The binder covered a patch of the target, an antitoxin, made of loops near the start of the chain and parts of neighbouring helices, with a mixture of basic, acidic and nonpolar side chains. The binder was an antibody Fv, numbered here sequentially along each chain. Every structure and outcome below was computed, and nothing was measured.

Target sequence: MAIVVNDKIMHGEPIIKGTRVPVKIVLGSLAGGMTYDEVIEEYEVTFQDILACLEFAAKQIAEEEIHILSE

Starting design: VH: EVQLVESGGGLVQPGGSLRLSCAASGFTFSNKEMNWVRQAPGKGLEWVGQITEKANGYTTHYAESVKGRFTISRDDSKNSLYLQMNSLKTEDTAVYYCARLKIRRGTFDYWGQGTTVTVSS VL: DIVMTQTPLSLSVTPGQPASISCKSSQSFPEDIAELILNWVLQKPGQSPQRLIYEVSNLDSGVPDRFSGSGSGTDFTLKISRVEAEDVGVYYCMQTQDLYTFGQGTKLEIK

Predicted starting complex, target first:
């Protein structure tokens, strides 16, 4: 509900519902050293949106095998 | 204050190659997805391709009309976006614009002035 | 892929009269993001394209309130309540749901 996955939206990227902001952008920005406040300001999302992104990623890890892929 | 300046356009023969650049300033370039859009003489706007920002993995997507021939890249240390165009066709003749995506709003909020590419024998 | 179809492709309008431009998409946009994915872009003669309206109906900074945007599903409309000489140019609708596509453009001229 807080995260939407639809293959007709953003080529299937998981996004924050009601936005075009991919979960990857939020988590990648945090991993790259942005603070929560910087992510909120840059992408105009809420703190609860960041928590939803984290929850989504944690659930995916718990349910799927993790692979290291070449780009 | 946000500025996008394209360069590298010119006259090239069919089958040739050309590399376009877009110099960005006035914003944190590494945080923004960048796009190329072109406009053939007397015609409408056509999206060419995208390259996503660092946090989104620098992935690229292309319009079918250019896939396999054009490559988009970026150098965040130089605040620069590039378009490598190979196997050029007369149909590629256009003004090429770089455009910045505001991801939250789903819109191109800034456009450059454009650089002209002419593919002619 | 999503095709955006504009009608009309050309308008010639007497100053002070209204104008209306239709943009239809080949696919219905999902309800939960429909307002985020439809933009209008204006290209004035001799200039680069510039954002006019984003999220269906939000006017960009500096755009006069005689402009309005509306629509949902597959049908979107740009209206100018009273056309002025400065409004000449080519108007494009643009979708951002999955990658990006533009309509063909509508050229607005003064009669």

At the start, light-chain CDR3 lay along target Lys8 to His11, heavy-chain CDR2 rested on the helix around target Ile25, and heavy-chain CDR3 reached target Arg20, Tyr43 and Glu44. Below, binder residues are marked heavy-chain or light-chain, and unmarked residues belong to the target. Each step was compared with the working design, the best so far, and its replacements were carried forward only if it ranked better.

The first step, heavy-chain Glu53Trp and Arg104Met with light-chain Gln97Tyr, ranked far worse. The original residues had touched Ile25, the Tyr43 region and the Lys8 loop, respectively. The variant could not be placed reliably on the target, so no new contacts were available to explain the result.

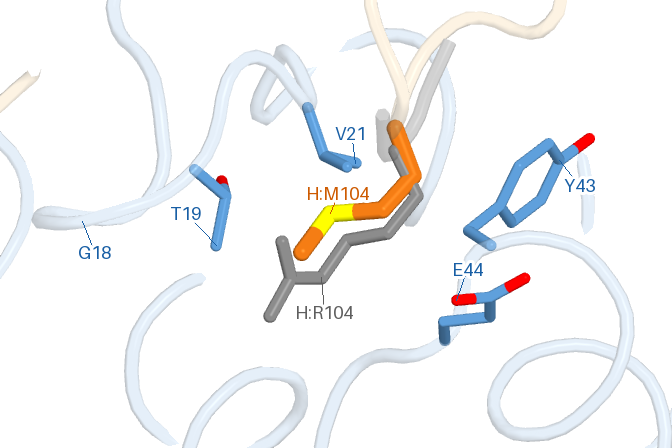
Heavy-chain Arg104Met is shown with the old side chain gray, the new one orange, and target residues including Thr19, Tyr43 and Glu44 blue. These views use one predicted model apiece and draw its polar contacts as dashes; the text goes by what most predictions agree on, which may be fewer bonds.

Heavy-chain Lys32Asp with light-chain Asp32Asn ranked about the same, leaving the starting design in place. The heavy-chain replacement turned a salt bridge with Glu42 into a pairing of like charges, while the light-chain position stayed peripheral. Heavy-chain Lys102 switched its salt bridge from Glu44 to Glu42, which may have compensated.

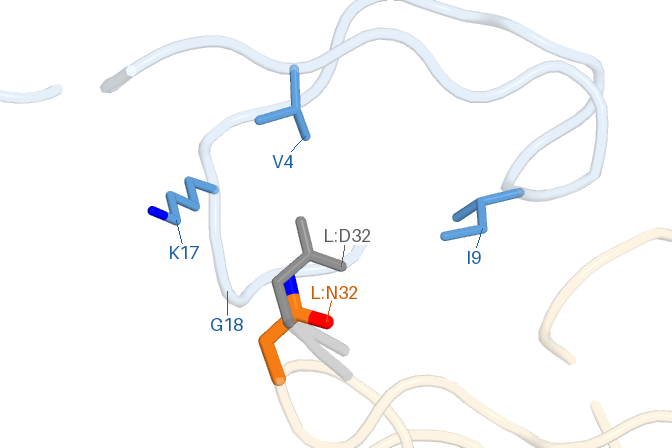
Light-chain Asp32Asn is shown near target Ile9, Lys17 and Gly18.

Combining heavy-chain Ile103Asn with light-chain Ile37Trp and Leu99His gave a far poorer predicted binder. Heavy-chain Ile103 had nestled against Arg20, Val21, Pro22 and Tyr43, a surface that a polar asparagine might suit less well. Without a dependable model of the new complex, the cause remained uncertain.

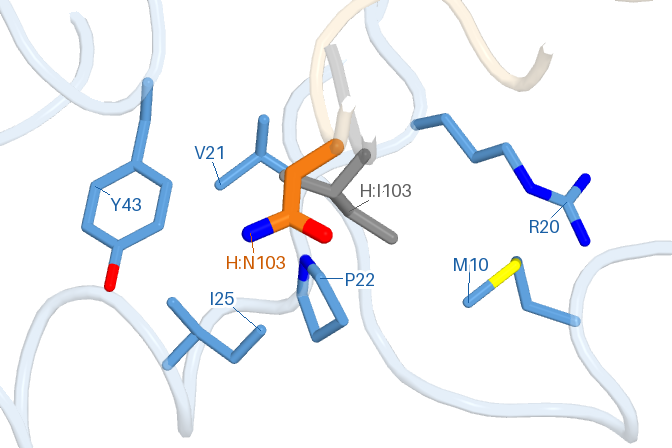
Heavy-chain Ile103Asn is shown with target Arg20, Val21, Pro22 and Tyr43.

Heavy-chain Asn31Pro and Gly106Pro with light-chain Ile33Leu were expected to reduce affinity. The new residues touched Glu42, Arg20 and Ile9, respectively, but heavy-chain Ile103 lost its packing against Arg20 and Val21. Proline restricts the backbone and may have reshaped heavy-chain CDR3.

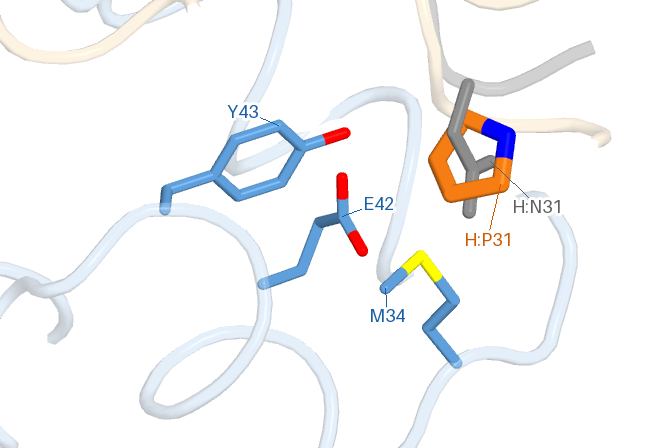
Heavy-chain Asn31Pro is shown beside target Met34, Glu42 and Tyr43.

The next step paired heavy-chain Arg104Ser and Gly106Leu, and it ranked worse. The serine hydrogen-bonded to Glu44 but lacked the arginine's reach to Thr19 and Val21. The leucine met Arg20 while heavy-chain Ile103 again lost its packing there, suggesting that a side chain in place of the glycine crowded the loop.

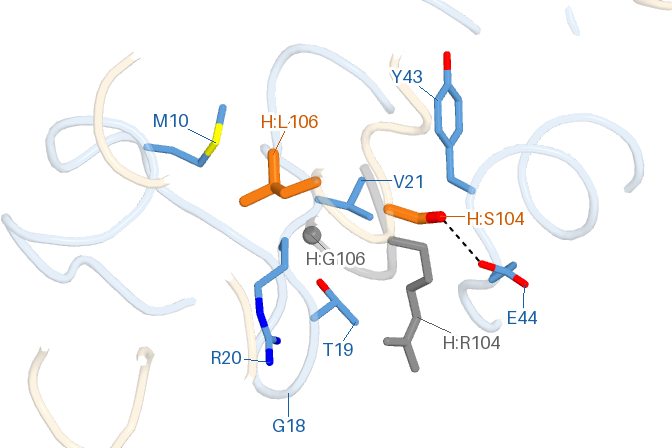
Heavy-chain Arg104Ser and Gly106Leu are shown with target Arg20, Tyr43 and Glu44.

Heavy-chain Asn56Tyr and Arg104Ser with light-chain Gln97Gly produced a better predicted binder, which became the working design. The broad tyrosine kept the contacts with Lys24 and Ile25, reached Glu13 and Pro22, and hydrogen-bonded through its backbone to Lys24. The glycine gave up contacts with Lys8 and Ile9 but preserved a backbone-to-backbone hydrogen bond with Met10. Since the serine had also appeared in a losing step, its new companions plausibly supplied the gain, though neither was tested alone.

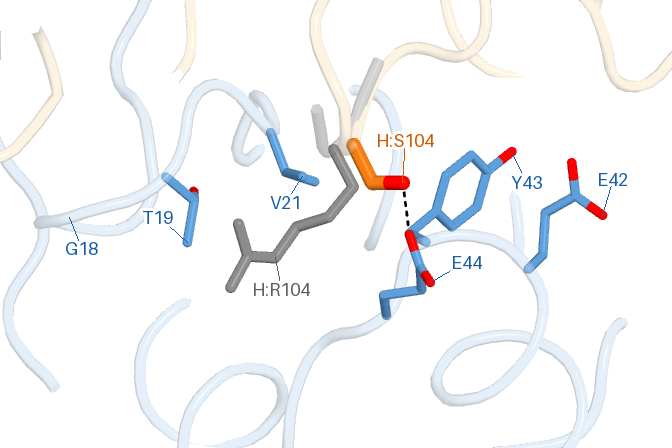
Heavy-chain Arg104Ser is shown near target Thr19, Tyr43 and Glu44.

With heavy-chain Ile103Ala and light-chain Thr96Ile and Gly97Arg, the design ranked far worse. The small alanine lost the packing against Pro22 and Ile25 and only grazed Tyr43. The arginine brought positive charge close to Lys8, and the backbone bond to Met10 disappeared. Either change could have been costly.

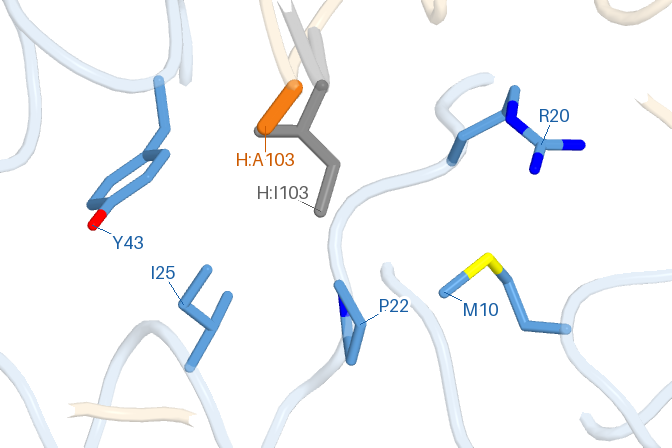
Heavy-chain Ile103Ala is shown with target Pro22, Ile25 and Tyr43.

Heavy-chain Ser104Asn with light-chain Leu99Asp was expected to enhance affinity, and both replacements were kept. The asparagine retained the serine's contacts with Tyr43 and Glu44, while the aspartate largely withdrew from His11. The benefit may have been indirect: heavy-chain Lys102 regained its salt bridge with Glu44, and light-chain Asp98 added a hydrogen bond to the Met10 backbone.

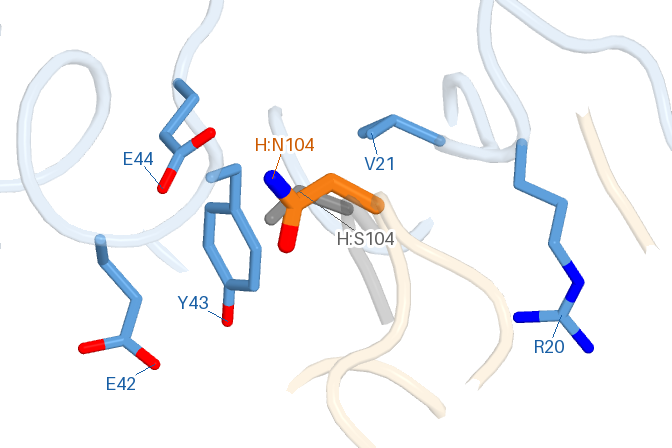
Heavy-chain Ser104Asn is shown beside target Glu42, Tyr43 and Glu44.

Heavy-chain Gln50Gly and Lys102Gly with light-chain Ile37Leu made a far poorer predicted binder. The leucine settled against Ile9, but neither glycine held a lasting contact. Losing the lysine's salt bridge to Glu44, along with the backbone hydrogen bond from heavy-chain Ile103 to Arg20, probably outweighed the added packing.

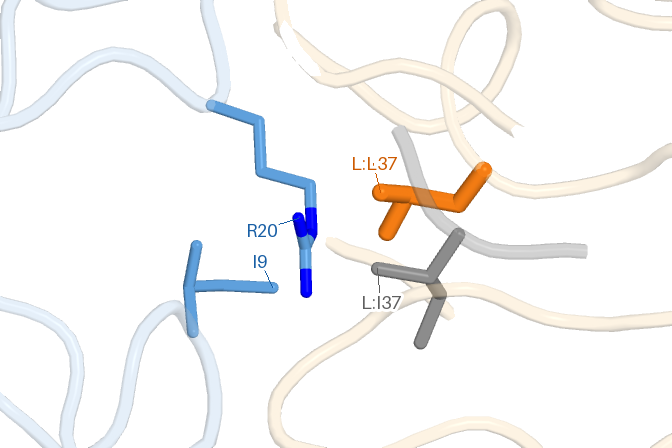
Light-chain Ile37Leu is shown with target Ile9 and Arg20.

Introducing heavy-chain Asn104Asp and light-chain Tyr100Glu was expected to reduce affinity. The aspartate faced Glu44 with a like charge where the neutral amide had formed a hydrogen bond. The glutamate lost the tyrosine's hydrogen bond to Arg20 and, despite its opposite charge, formed no salt bridge in its place.

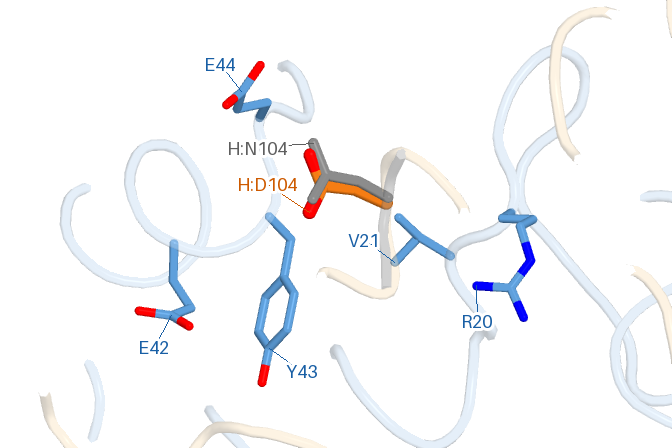
Heavy-chain Asn104Asp is shown near target Glu42, Tyr43 and Glu44.

A step carrying heavy-chain Arg105Asn and light-chain Leu36His and Asp98Tyr ranked worse. The histidine gained a hydrogen bond to the Gly18 backbone, but the arginine's salt bridge to Glu44 vanished. The tyrosine still lay against Lys8 and His11, without the aspartate's bonds to the Met10 and His11 backbone.

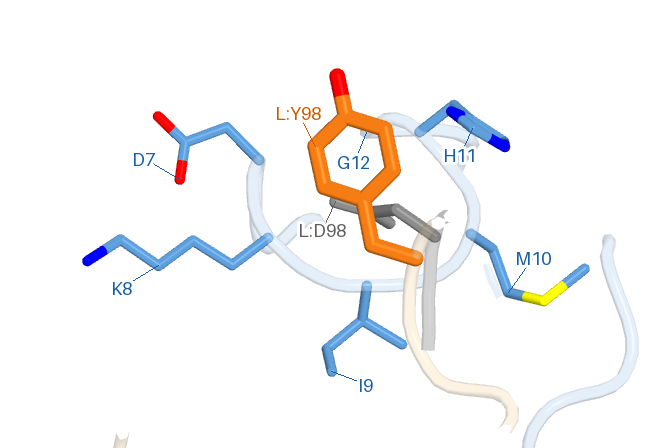
Light-chain Asp98Tyr is shown along target Asp7 to Gly12.

Heavy-chain Tyr56Asn with light-chain Ile33Tyr and Gly97Trp was expected to reduce affinity greatly. Returning to asparagine surrendered the packing against Met10 and Pro22. The tryptophan touched Lys8 and Ile9, but light-chain positions 97 and 98 both lost their hydrogen bonds to the target backbone, as if the bulky ring had wedged the loops apart.

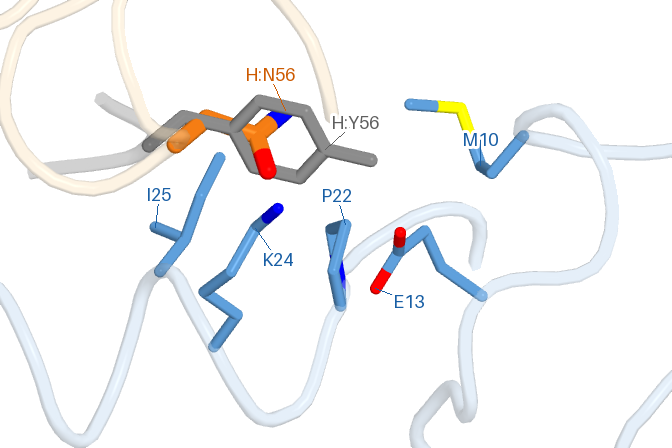
Heavy-chain Tyr56Asn is shown with target Met10, Pro22, Lys24 and Ile25.

Next came heavy-chain Tyr56Val and Lys102Leu with light-chain Thr96Arg, which ranked far worse. Valine, like asparagine, reached only Lys24 and Ile25. The uncharged leucine could not form the salt bridge to Glu44, and the arginine placed a like charge beside Arg20.

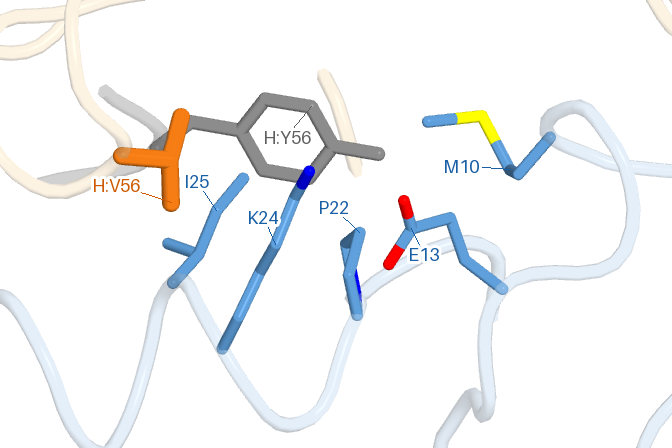
Heavy-chain Tyr56Val is shown near target Met10, Pro22, Lys24 and Ile25.

Heavy-chain Gly106Asp with light-chain Gln27Tyr and Asp99Phe yielded a far poorer predicted binder. The local contacts did not explain this, since the aspartate gained a salt bridge with Arg20, the tyrosine a hydrogen bond to Asn6, and the phenylalanine packing against His11. Contacts lost elsewhere, including that of heavy-chain Tyr56 with Met10, suggested a wider shift.

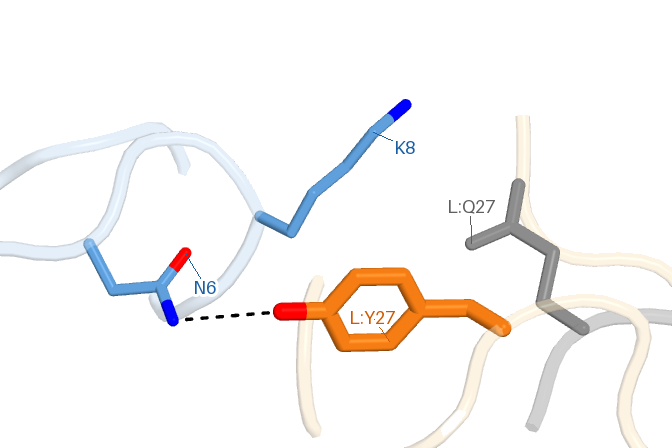
Light-chain Gln27Tyr is shown beside target Asn6 and Lys8.

Together, heavy-chain Ala55Leu and Arg105Gln and light-chain Asp98Leu were expected to reduce affinity sharply. Heavy-chain position 55 lost Ile25, and the glutamine offered Glu44 a hydrogen bond instead of a salt bridge. The nonpolar side chain of light-chain Leu98 could not bond to the target backbone, and light-chain Gly97 also let go of Met10.

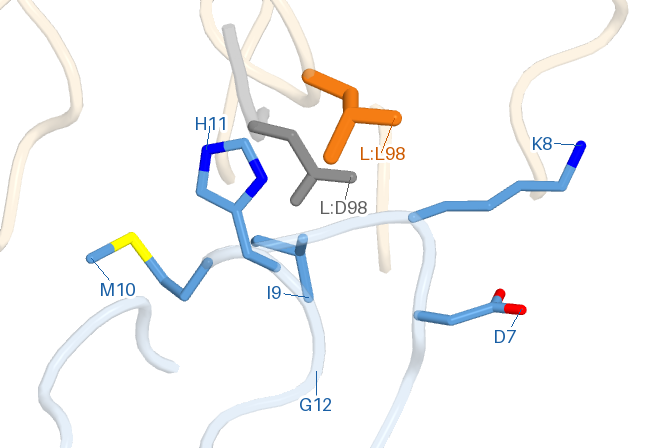
Light-chain Asp98Leu is shown with target Lys8, Met10 and His11.

Light-chain Thr96Ile and Gly97Leu ranked far worse. The isoleucine kept the backbone hydrogen bond to Arg20, whereas the leucine traded the bond to Met10 for packing against Lys8 and Ile9. That trade was the likelier cause, although the two replacements were not separated.

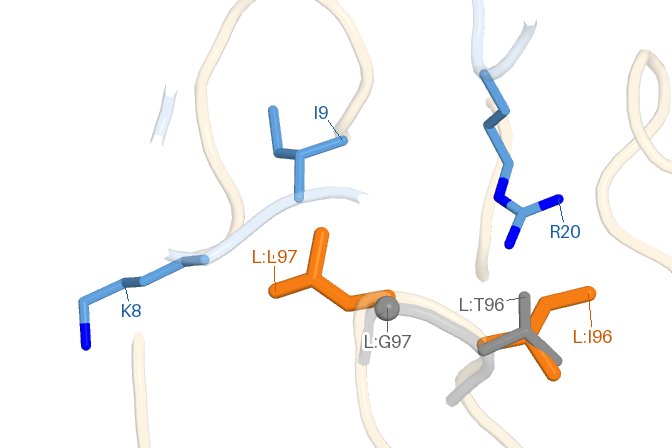
Light-chain Gly97Leu and Thr96Ile are shown with target Lys8, Ile9 and Arg20.

Heavy-chain Leu101Phe and Arg105His with light-chain Asp98Asn ranked better, and all three entered the working design. The phenylalanine lay against Arg20, which the leucine had only brushed, and the histidine held Glu44 by a hydrogen bond in place of a salt bridge. The asparagine bonded to the backbone of Asp7 and Ile9 as well as Met10 and His11. An amide both donates and accepts hydrogen bonds, which may suit this loop, though its share of the gain was not isolated.

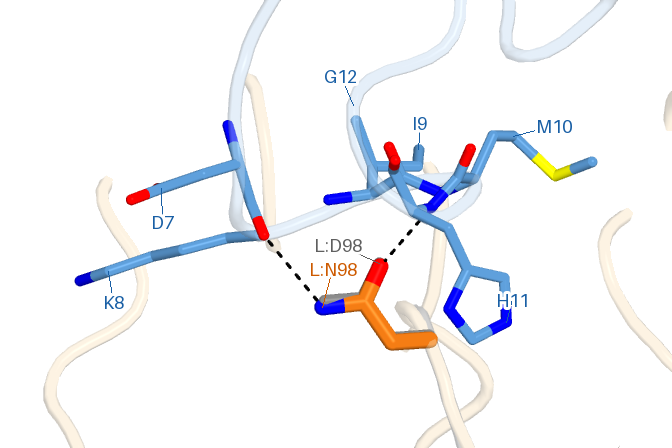
Light-chain Asp98Asn is shown along target Asp7 to Gly12.

This design was the best overall and ranked far better than the start, with a confidently predicted interface. It carried heavy-chain Asn56Tyr, Leu101Phe, Arg104Asn and Arg105His, and light-chain Gln97Gly, Asp98Asn and Leu99Asp.

Final design: VH: EVQLVESGGGLVQPGGSLRLSCAASGFTFSNKEMNWVRQAPGKGLEWVGQITEKAYGYTTHYAESVKGRFTISRDDSKNSLYLQMNSLKTEDTAVYYCARFKINHGTFDYWGQGTTVTVSS VL: DIVMTQTPLSLSVTPGQPASISCKSSQSFPEDIAELILNWVLQKPGQSPQRLIYEVSNLDSGVPDRFSGSGSGTDFTLKISRVEAEDVGVYYCMQTGNDYTFGQGTKLEIK

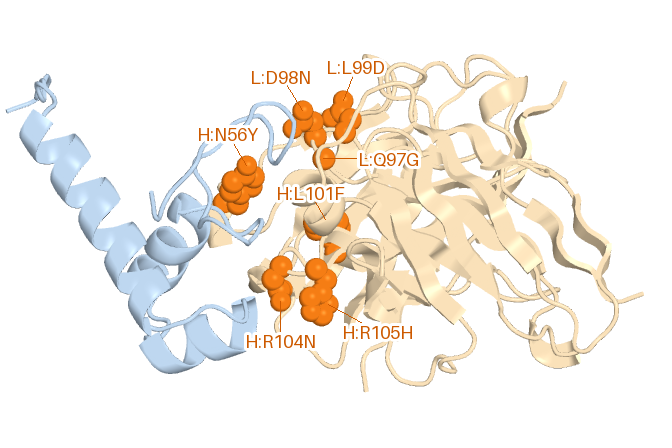
The final complex is shown with the target pale blue, the binder pale orange, and side chains that differ from the start as orange spheres.

Although replacements always came in groups, the predictions favored a recognisable pattern. Along target Asp7 to His11, they favored hydrogen bonds to the backbone, made by light-chain Gly97 and a compact polar residue such as light-chain Asn98. Around Pro22 and Ile25, they favored an aromatic at heavy-chain 56 and a sizeable aliphatic at heavy-chain 103, with heavy-chain Phe101 and light-chain Thr96 holding nearby Arg20. Facing Glu44, they favored a positive charge at heavy-chain 102 and hydrogen-bond donors at heavy-chain 104 and 105. They disfavored designs that replaced light-chain Gly97 with something bulky, put a large hydrophobic residue at light-chain 98, added a side chain at heavy-chain 106, or set like charges beside Lys8, Arg20 or Glu44.